Varying an antibody Fv against a bacterial XRE family transcriptional regulator

The starting design was an antibody Fv modelled against a bacterial transcriptional regulator of the XRE family, with both VH and VL touching the target.

Target sequence: MAAESAKELRALGEAIRAGRKTLGLSQEDFAERCDVHRTYVGQVERGEKNISFTNVLRIARAIGQKPSVLLGKAGL

Starting design: VH: QITLKESGPTLVKPTQTLTLTCTFSGFSPDPFFEIDSWIRQPPGKALEWLALIDYKGHKYNNPSLKSRLTVTKDTSKNQVVLTMTNMDPVDTATYYCARAYEGMSLKYWGQGTLVTVSS VL: DIQMTQSPSSLSTSVGDRVTITCRASQGNTIFLAWYQQKPGKAPKLLIYEASKLHSGVASRFSGSGSGTDFTFTISSLQPEDVATYFCQQFYNMMYTFGQGTKLEIK

Here is the predicted structure of the unmutated complex.
């Protein structure tokens, strides 16, 4: 399950990083916008955390995209 | 019932500091879409974005005017304030406040206030 | 830094004609591209967001397309009430950049 998801979590992290960079925000500023810790943003972007669905929703709203669009960019 | 209203002086002398206030009403709280901007438009000319501030108070200024601009937010009054120093006749324009929505589009605009800079 | 170049700067055409306005960004690769209509004495009105999405309540004769740095705005059949100035706008790097505008008139 976790090992099986590593590729998907990396792809999602890359899509999130791209969204953040499109906004022009640092990881710290983006974390503030998402109401999460800065360390968490870095870990999520690198695919190192099994991100909760709730945090996927928060991140999608912070980027200004529907969750389905964000997941689609990650191939999911 | 959603409104944005700009208020402040309509006549300013060269070198003076302009202070404009935008008052928001009718919005439900949504910290992810509360990005507020000031935009100006000289008579007959293009729109020029000046600055924005998000719900957390993070600020971004147009680089061409960076040292002249200060934007602040008073959440208790639902207000965003623009301060622009060293006004010059070329700064004569209609000043708008606006709030972002989906796709960072500027859906909500105030009616604008004309600020004339002259002796 | 970012410049948005609209073409043409002005256009005079007839009711019922198809109108095409283009907007080119000097840089940026974003879906956050919008089109606005502005009538004299009024604030801009949002028509199109995310390059191609029609804002709620906007007539279906308005449309947008494009990606990357090149974008097109179209009025399929010009109506008298469409006389206005049209602006494109990019949001990129936490900054808004507007095109210089296209003044649309009827012959």
């Amino acid at each position: 399950m976790a090992a099986e998801s590593a590729k998907e979590l990396r792809a999602l992290g890359e899509a999130i990083r791209a969204g953040r960079k499109t906004l022009g925000l640092s990881q710290e500023d983006f974390a503030e916008r998402c109401d999460v810790h800065r360390t968490y943003v870095g870990q999520v972007e690198r695919g190192e955390k099994n991100i909760s669905f709730t945090n996927v929703l928060r991140i999608a709203r912070a980027i200004g995209q529907k969750p389905s669009v964000l997941l689609g960019k990650a191939g999911l | 019932q959603i409104t944005l209203k700009e208020s402040g002086p309509t006549l300013v002398k060269p070198t003076q500091t302009l202070t404009l206030t935008c008052t928001f009403s009718g919005f439900s709280p949504d910290p992810f879409f509360e990005i507020d901007s000031w935009i100006r438009q000289p008579p007959g000319k293009a729109l020029e974005w000046l600055a924005l501030i998000d719900y957390k108070g993070h600020k971004y200024n147009n680089p061409s005017l960076k040292s002249r601009l200060t934007v602040t937010k008073d959440t208790s009054k639902n207000q965003v304030v623009l301060t622009m120093t060293n006004m010059d006749p070329v700064d004569t324009a209609t000043y708008y406040c606006a709030r972002a929505y989906e796709g960072m589009s500027l859906k909500y605009w105030g009616q604008g206030t004309l600020v004339t800079v002259s002796s | 830094d970012i410049q948005m170049t609209q073409s043409p700067s002005s256009l005079s055409t007839s009711v019922g004609d198809r109108v095409t306005i283009t907007c080119r960004a000097s840089q940026g690769n974003t879906i956050f591209l919008a089109w606005y209509q502005q009538k004299p004495g009024k604030a801009p009105k949002l028509l199109i967001y995310e390059a191609s999405k029609l804002h709620s309540g906007v007539a279906s004769r308005f449309s947008g397309s494009g990606s990357g740095t090149d974008f097109t705005f179209t009025i399929s059949s010009l109506q008298p009430e469409d006389v206005a100035t049209y602006f494109c706008q990019q949001f990129y790097n936490m900054m808004y950049t507007f095109g210089q505008g296209t003044k649309l008139e009827i012959k």

Numbering is sequential along each chain. VH Asp30 and Lys56 formed salt bridges with target Arg61 and Asp35, while VH Phe32, Tyr55 and His58 met target Arg61, Arg33 and Glu32, respectively. VL Phe32 covered target Thr22 and Leu23, and VL Met94 lay against target Leu25. All structures and changes in binding described here were computed, not measured.

Step 1 made VL Thr30Ser/Asn93Met, where the threonine had grazed target Thr22 and the asparagine target Leu23 and Gly24. Predicted binding was stronger, and both mutations were kept. Ser30 remained marginal, while Met93 rested on target Gly24 and made a backbone hydrogen bond with Thr22. That suggested a better seated CDR-L3, although neither mutation was tested alone.

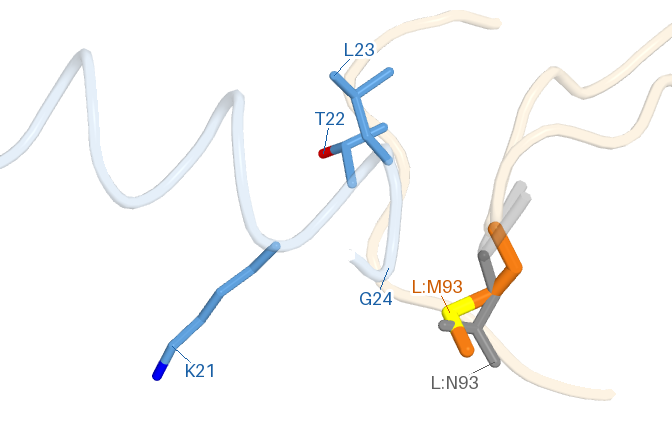
VL Asn93Met, with the old side chain gray, the new one orange, and target Lys21, Thr22, Leu23 and Gly24 blue. Dashes in these pictures mark polar contacts in a single prediction; the discussion ignores those that don't recur across predictions.

Step 2 tried VH Phe32Ile in CDR-H1, replacing a ring that leaned on target Arg61. The mutation was predicted to be harmless but no advance, and was not kept. Isoleucine touched target Arg61 and Pro67, with a backbone hydrogen bond to Arg61, apparently an adequate substitute in this design.

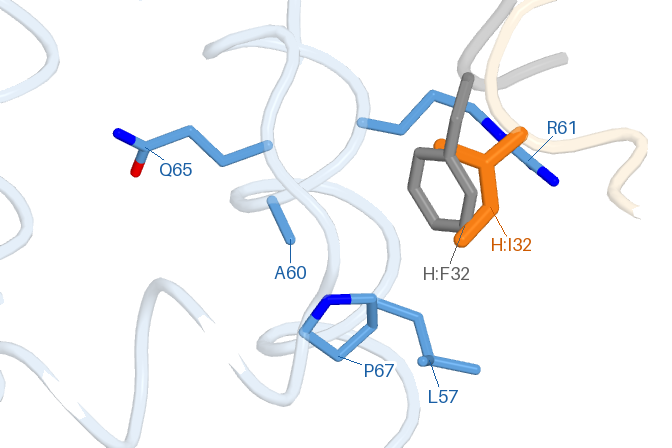
VH Phe32Ile beside target Leu57, Ala60, Arg61, Gln65 and Pro67.

Step 3 combined VH Tyr60Asn/VL Met94Arg. The tyrosine had no lasting target contact; the methionine touched target Leu23 and Leu25 and shared a backbone hydrogen bond with Leu23. Predicted affinity fell sharply. The complex could not be placed reliably, so a charge sitting poorly beside leucines was only one possible cause.

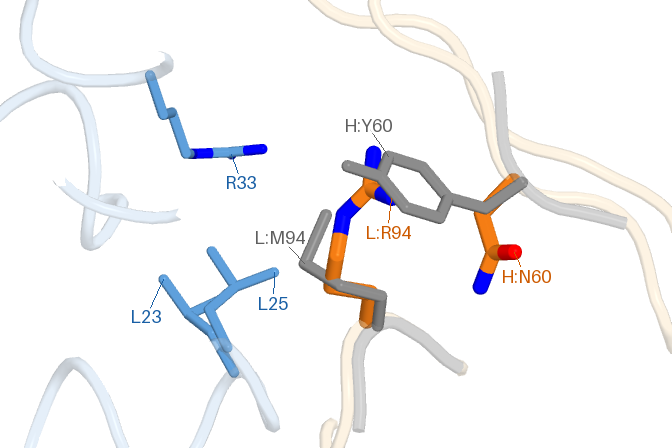
VL Met94Arg and VH Tyr60Asn with target Leu23, Leu25 and Arg33.

Step 4 made VH Lys56Arg/VL Met93Asn, changing the partner of target Asp35 and the residue on target Thr22 and Gly24. The modelled interface deteriorated. Arginine preserved the salt bridge, but Asn93 left Gly24 and bonded to the target Leu23 backbone, and VH His58 lost a hydrogen bond to target Glu32. Either mutation could have been responsible.

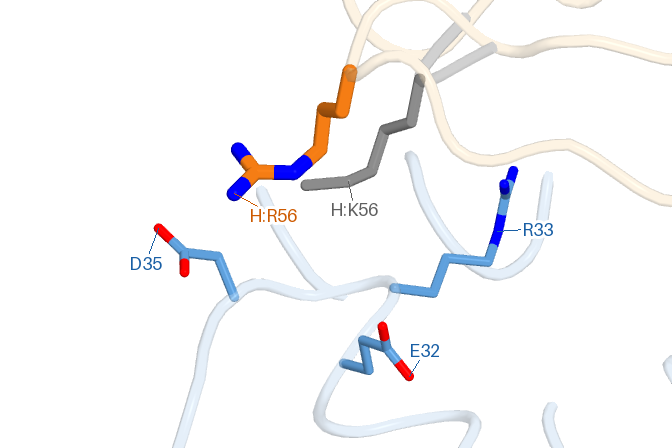
VH Lys56Arg near target Glu32, Arg33 and Asp35.

Step 5 tried VH Tyr60Arg/VL Phe91Tyr. Of the old residues, only Phe91 steadily touched the target, at Leu23. By the model, this variant was much less likely to bind. No dependable binding geometry emerged, so contacts could not explain why.

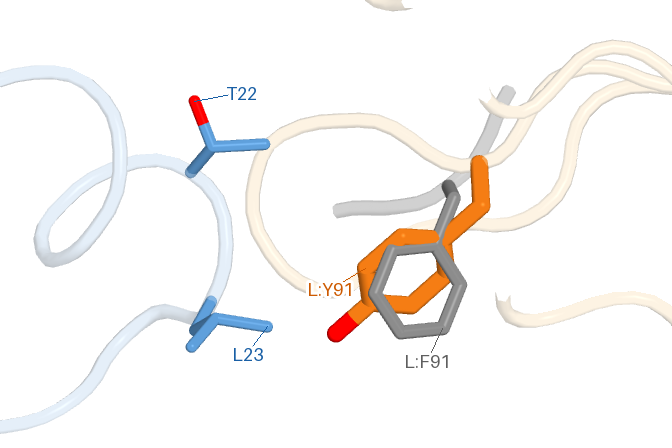
VL Phe91Tyr beside target Thr22 and Leu23.

Step 6 introduced VH Met104Phe/VL Phe32Tyr. The CDR-H3 methionine had touched target Gly64, and the CDR-L1 phenylalanine target Thr22, Ile63 and Gln65. Predicted affinity rose, making this the best design so far. Phe104 spread across target Leu23, Ile63 and Gly64, while Tyr32 hydrogen bonded to target Gln65 and the Ile63 backbone. Broader nonpolar contact and a hydroxyl with partners plausibly outweighed the backbone bonds lost at VL Met93 and Met94.

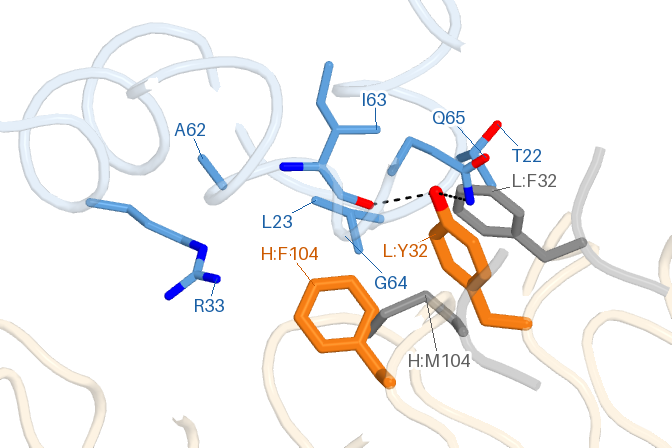
VL Phe32Tyr and VH Met104Phe among target Thr22, Leu23, Arg33, Ile63, Gly64 and Gln65.

Step 7 made VH Phe32Leu/Lys56Arg. Phe32 now lay against target Leu57, Ala60, Arg61 and Pro67, and Lys56 still paired with target Asp35. Predicted binding was weaker. Arginine held the salt bridge, whereas leucine only brushed Arg61, suggesting a cost for uncovering that patch.

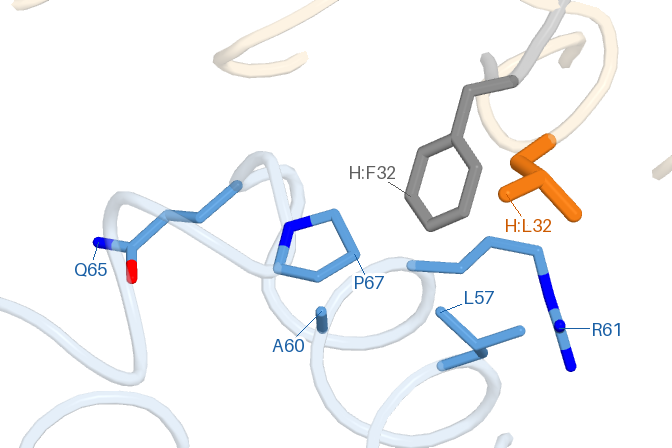
VH Phe32Leu with target Leu57, Ala60, Arg61, Gln65 and Pro67.

Step 8 combined VH Phe33Val/VL Met94Gln, replacing a ring on target Gly64, Gln65 and Lys66 and a methionine on target Leu25 and Arg33. The pair was predicted to be harmful. Glutamine added hydrogen bonds to target Leu23 and Arg33, but valine scarcely reached the target, and VH Phe32 slid off target Arg61 and Pro67. The new bonds apparently could not offset a disturbed CDR-H1.

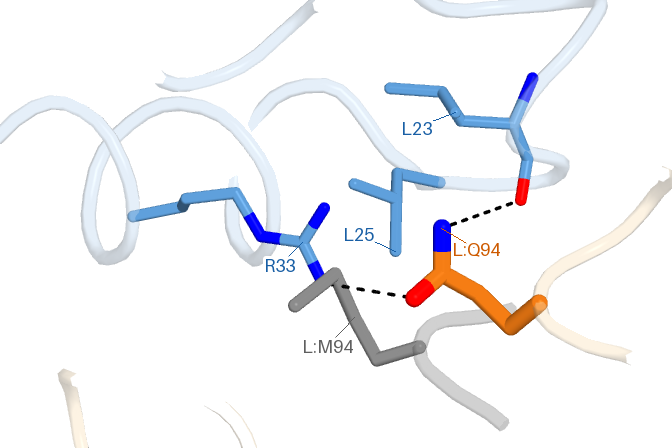
VL Met94Gln beside target Leu23, Leu25 and Arg33.

Step 9 tried VH Phe32Leu/Tyr55Phe, changing the ring on the target Leu57 patch and a CDR-H2 tyrosine against target Arg61. Predicted affinity fell. Both new residues touched Arg61, but leucine missed target Leu57, Ala60 and Pro67. Reduced coverage was again a likely cause, though the missing hydroxyl may also have mattered.

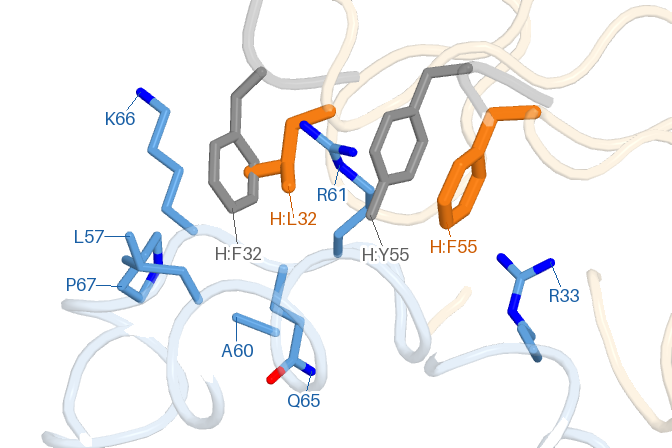
VH Phe32Leu/Tyr55Phe near target Arg33, Leu57, Ala60, Arg61 and Pro67.

Step 10 changed the same ring alone, with VH Phe32Arg. The modelled interface deteriorated greatly. Arginine hardly met target Arg61, the Fv shifted, and VH Phe33 lost target Gly64, Gln65 and Lys66. A positive charge probably suited neither the nonpolar patch nor the neighbouring target arginine.

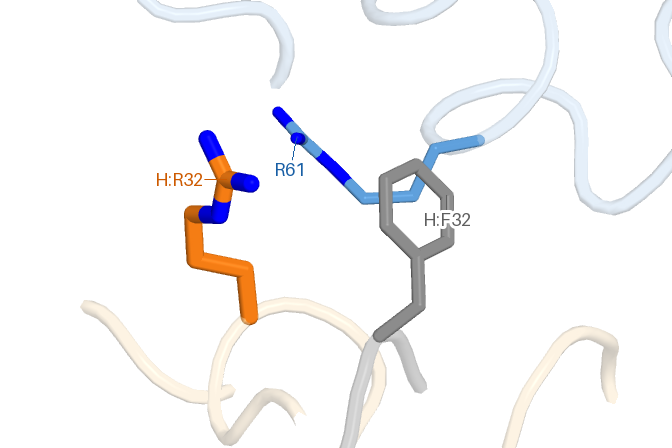
VH Phe32Arg near target Arg61, with the old binder laid onto the new pose.

Step 11 made VL Ser30Thr, restoring the starting residue where serine had skimmed target Thr22. The mutation was predicted to be helpful and was carried forward. Threonine now rested on Thr22 and hydrogen bonded to its backbone, perhaps because the extra methyl group improved the fit. This hinted that VL Met93 had supplied the gain in step 1, although the surroundings had since changed.

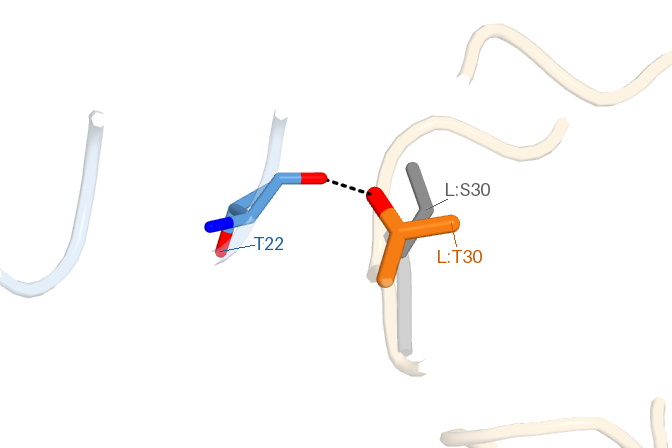
VL Ser30Thr beside target Thr22.

Step 12 tried VH His58Lys in CDR-H2, where histidine hydrogen bonded to target Asp35 and the Arg33 backbone. The variant was less likely to bind, by the model. Lysine traded those bonds for a salt bridge with target Glu32, and VH Phe33 lost contact with target Gly64 and Gln65. The new charge pair seemingly did not repay those losses.

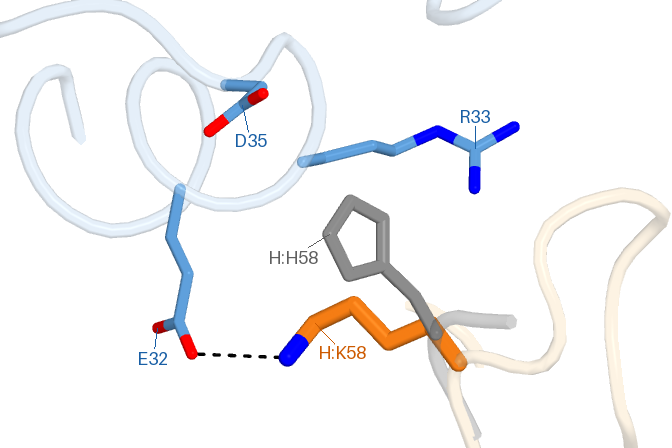
VH His58Lys with target Glu32, Arg33 and Asp35.

Step 13 made VH His58Lys/Tyr101Leu, replacing that histidine along with a CDR-H3 tyrosine that grazed target Lys66. Predicted binding was about unchanged, and the best design so far stayed. Lysine again paired with target Glu32, and leucine made no lasting contact. This time VH Phe33 gained target Arg61 and VL Glu50 bonded to target Gln65, so Leu101 may have compensated indirectly.

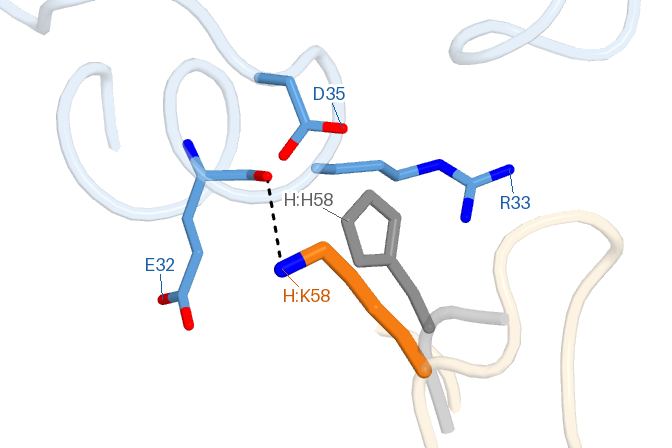
VH His58Lys near target Glu32, Arg33 and Asp35.

Step 14 introduced VL Tyr32Trp/Met93Ile. Tyrosine had hydrogen bonded to target Ile63 and Gln65, and methionine had met target Leu23 and Gly24. Predicted binding weakened. Isoleucine reproduced the methionine's contacts, while tryptophan bonded to target Thr22 instead of Ile63 and Gln65, pointing to the lost hydroxyl as a likely cost.

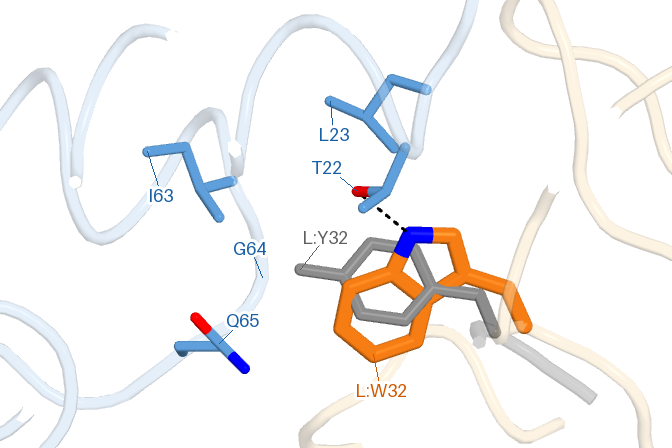
VL Tyr32Trp among target Thr22, Leu23, Ile63, Gly64 and Gln65.

Step 15 tried VH Phe32Tyr/Phe104Trp, enlarging the ring on the target Leu57 patch and the one on target Leu23, Arg33, Ile63 and Gly64. The modelled interface deteriorated. The new tyrosine moved from Leu57 toward target Gln65 and Lys66. Tryptophan bonded to the Ile63 backbone, while VL Tyr32 lost its bond there and VH Gly103 its bond with Gly64. The larger rings may have displaced their neighbours.

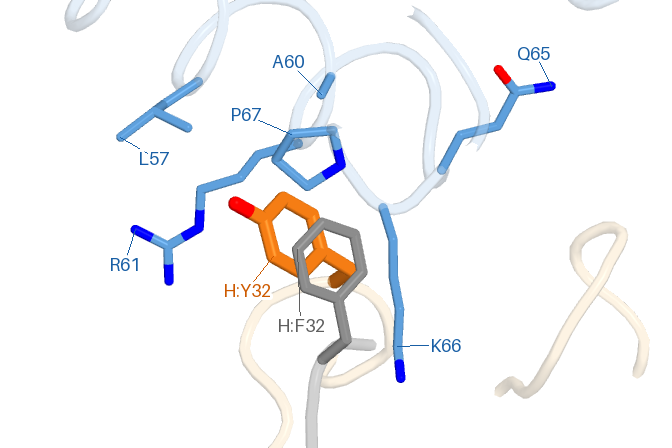
VH Phe32Tyr with target Leu57, Ala60, Arg61, Gln65, Lys66 and Pro67, the old binder laid onto the new pose.

Step 16 combined VH Tyr60Ile/VL Tyr92Thr. The VH tyrosine had brushed target Arg33, and the VL tyrosine had covered target Thr22, Leu23 and Gly24. Predicted affinity fell steeply. Isoleucine had no steady contact, and threonine offered only a hydrogen bond to the Leu23 backbone. Lost aromatic coverage was a plausible cause, but VH Tyr60 might also have supported the Fv's own structure.

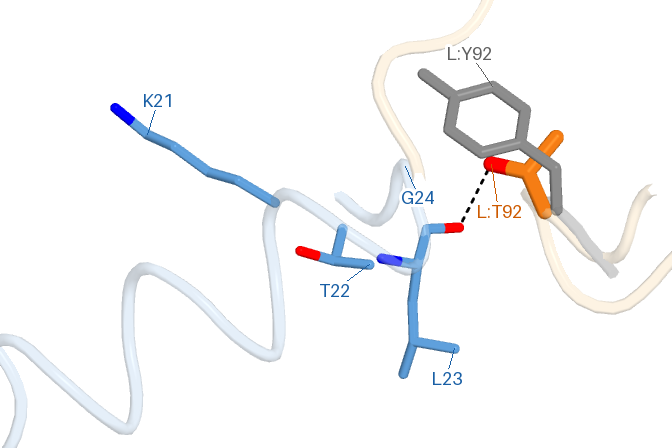
VL Tyr92Thr beside target Lys21, Thr22, Leu23 and Gly24.

The best design overall came from step 11, with predicted binding far stronger than at the start. It carried VH Met104Phe and VL Phe32Tyr/Asn93Met, with VL position 30 back at threonine.

Final design: VH: QITLKESGPTLVKPTQTLTLTCTFSGFSPDPFFEIDSWIRQPPGKALEWLALIDYKGHKYNNPSLKSRLTVTKDTSKNQVVLTMTNMDPVDTATYYCARAYEGFSLKYWGQGTLVTVSS VL: DIQMTQSPSSLSTSVGDRVTITCRASQGNTIYLAWYQQKPGKAPKLLIYEASKLHSGVASRFSGSGSGTDFTFTISSLQPEDVATYFCQQFYMMMYTFGQGTKLEIK

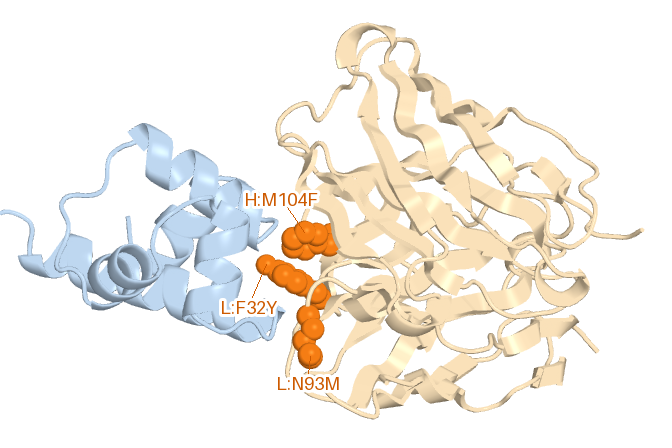
The whole final complex, with the target pale blue, the binder pale orange and side chains that differ from the start as orange spheres.

Against this target, the predictions favored aromatic coverage edged with hydrogen bonds. In VH, that meant Phe32 on target Leu57, Ala60, Arg61 and Pro67, Phe33 along the target loop from Gly64 to Lys66, and Phe104 spanning target Leu23 and Ile63. The charged region at target Arg33 and Asp35 suited the polar VH Asp54, Lys56 and His58. In VL, the predictions favored Thr30 at target Thr22, Tyr32 bonding to target Ile63 and Gln65, and the largely nonpolar Phe91, Tyr92, Met93 and Met94 over target Thr22 to Leu25.

They argued most directly against arginine at VH 32 and against VH His58Lys alone. Paired mutations gave less certain warnings against shrinking or enlarging the contact rings, although isoleucine was tolerated at VH 32 early on. Every variant with VH Arg56 had weaker predicted binding, and every one lacking VH Tyr60 much weaker, but neither change was isolated. A new hydrogen bond or salt bridge generally brought no predicted gain when existing aromatic contacts were lost along with it.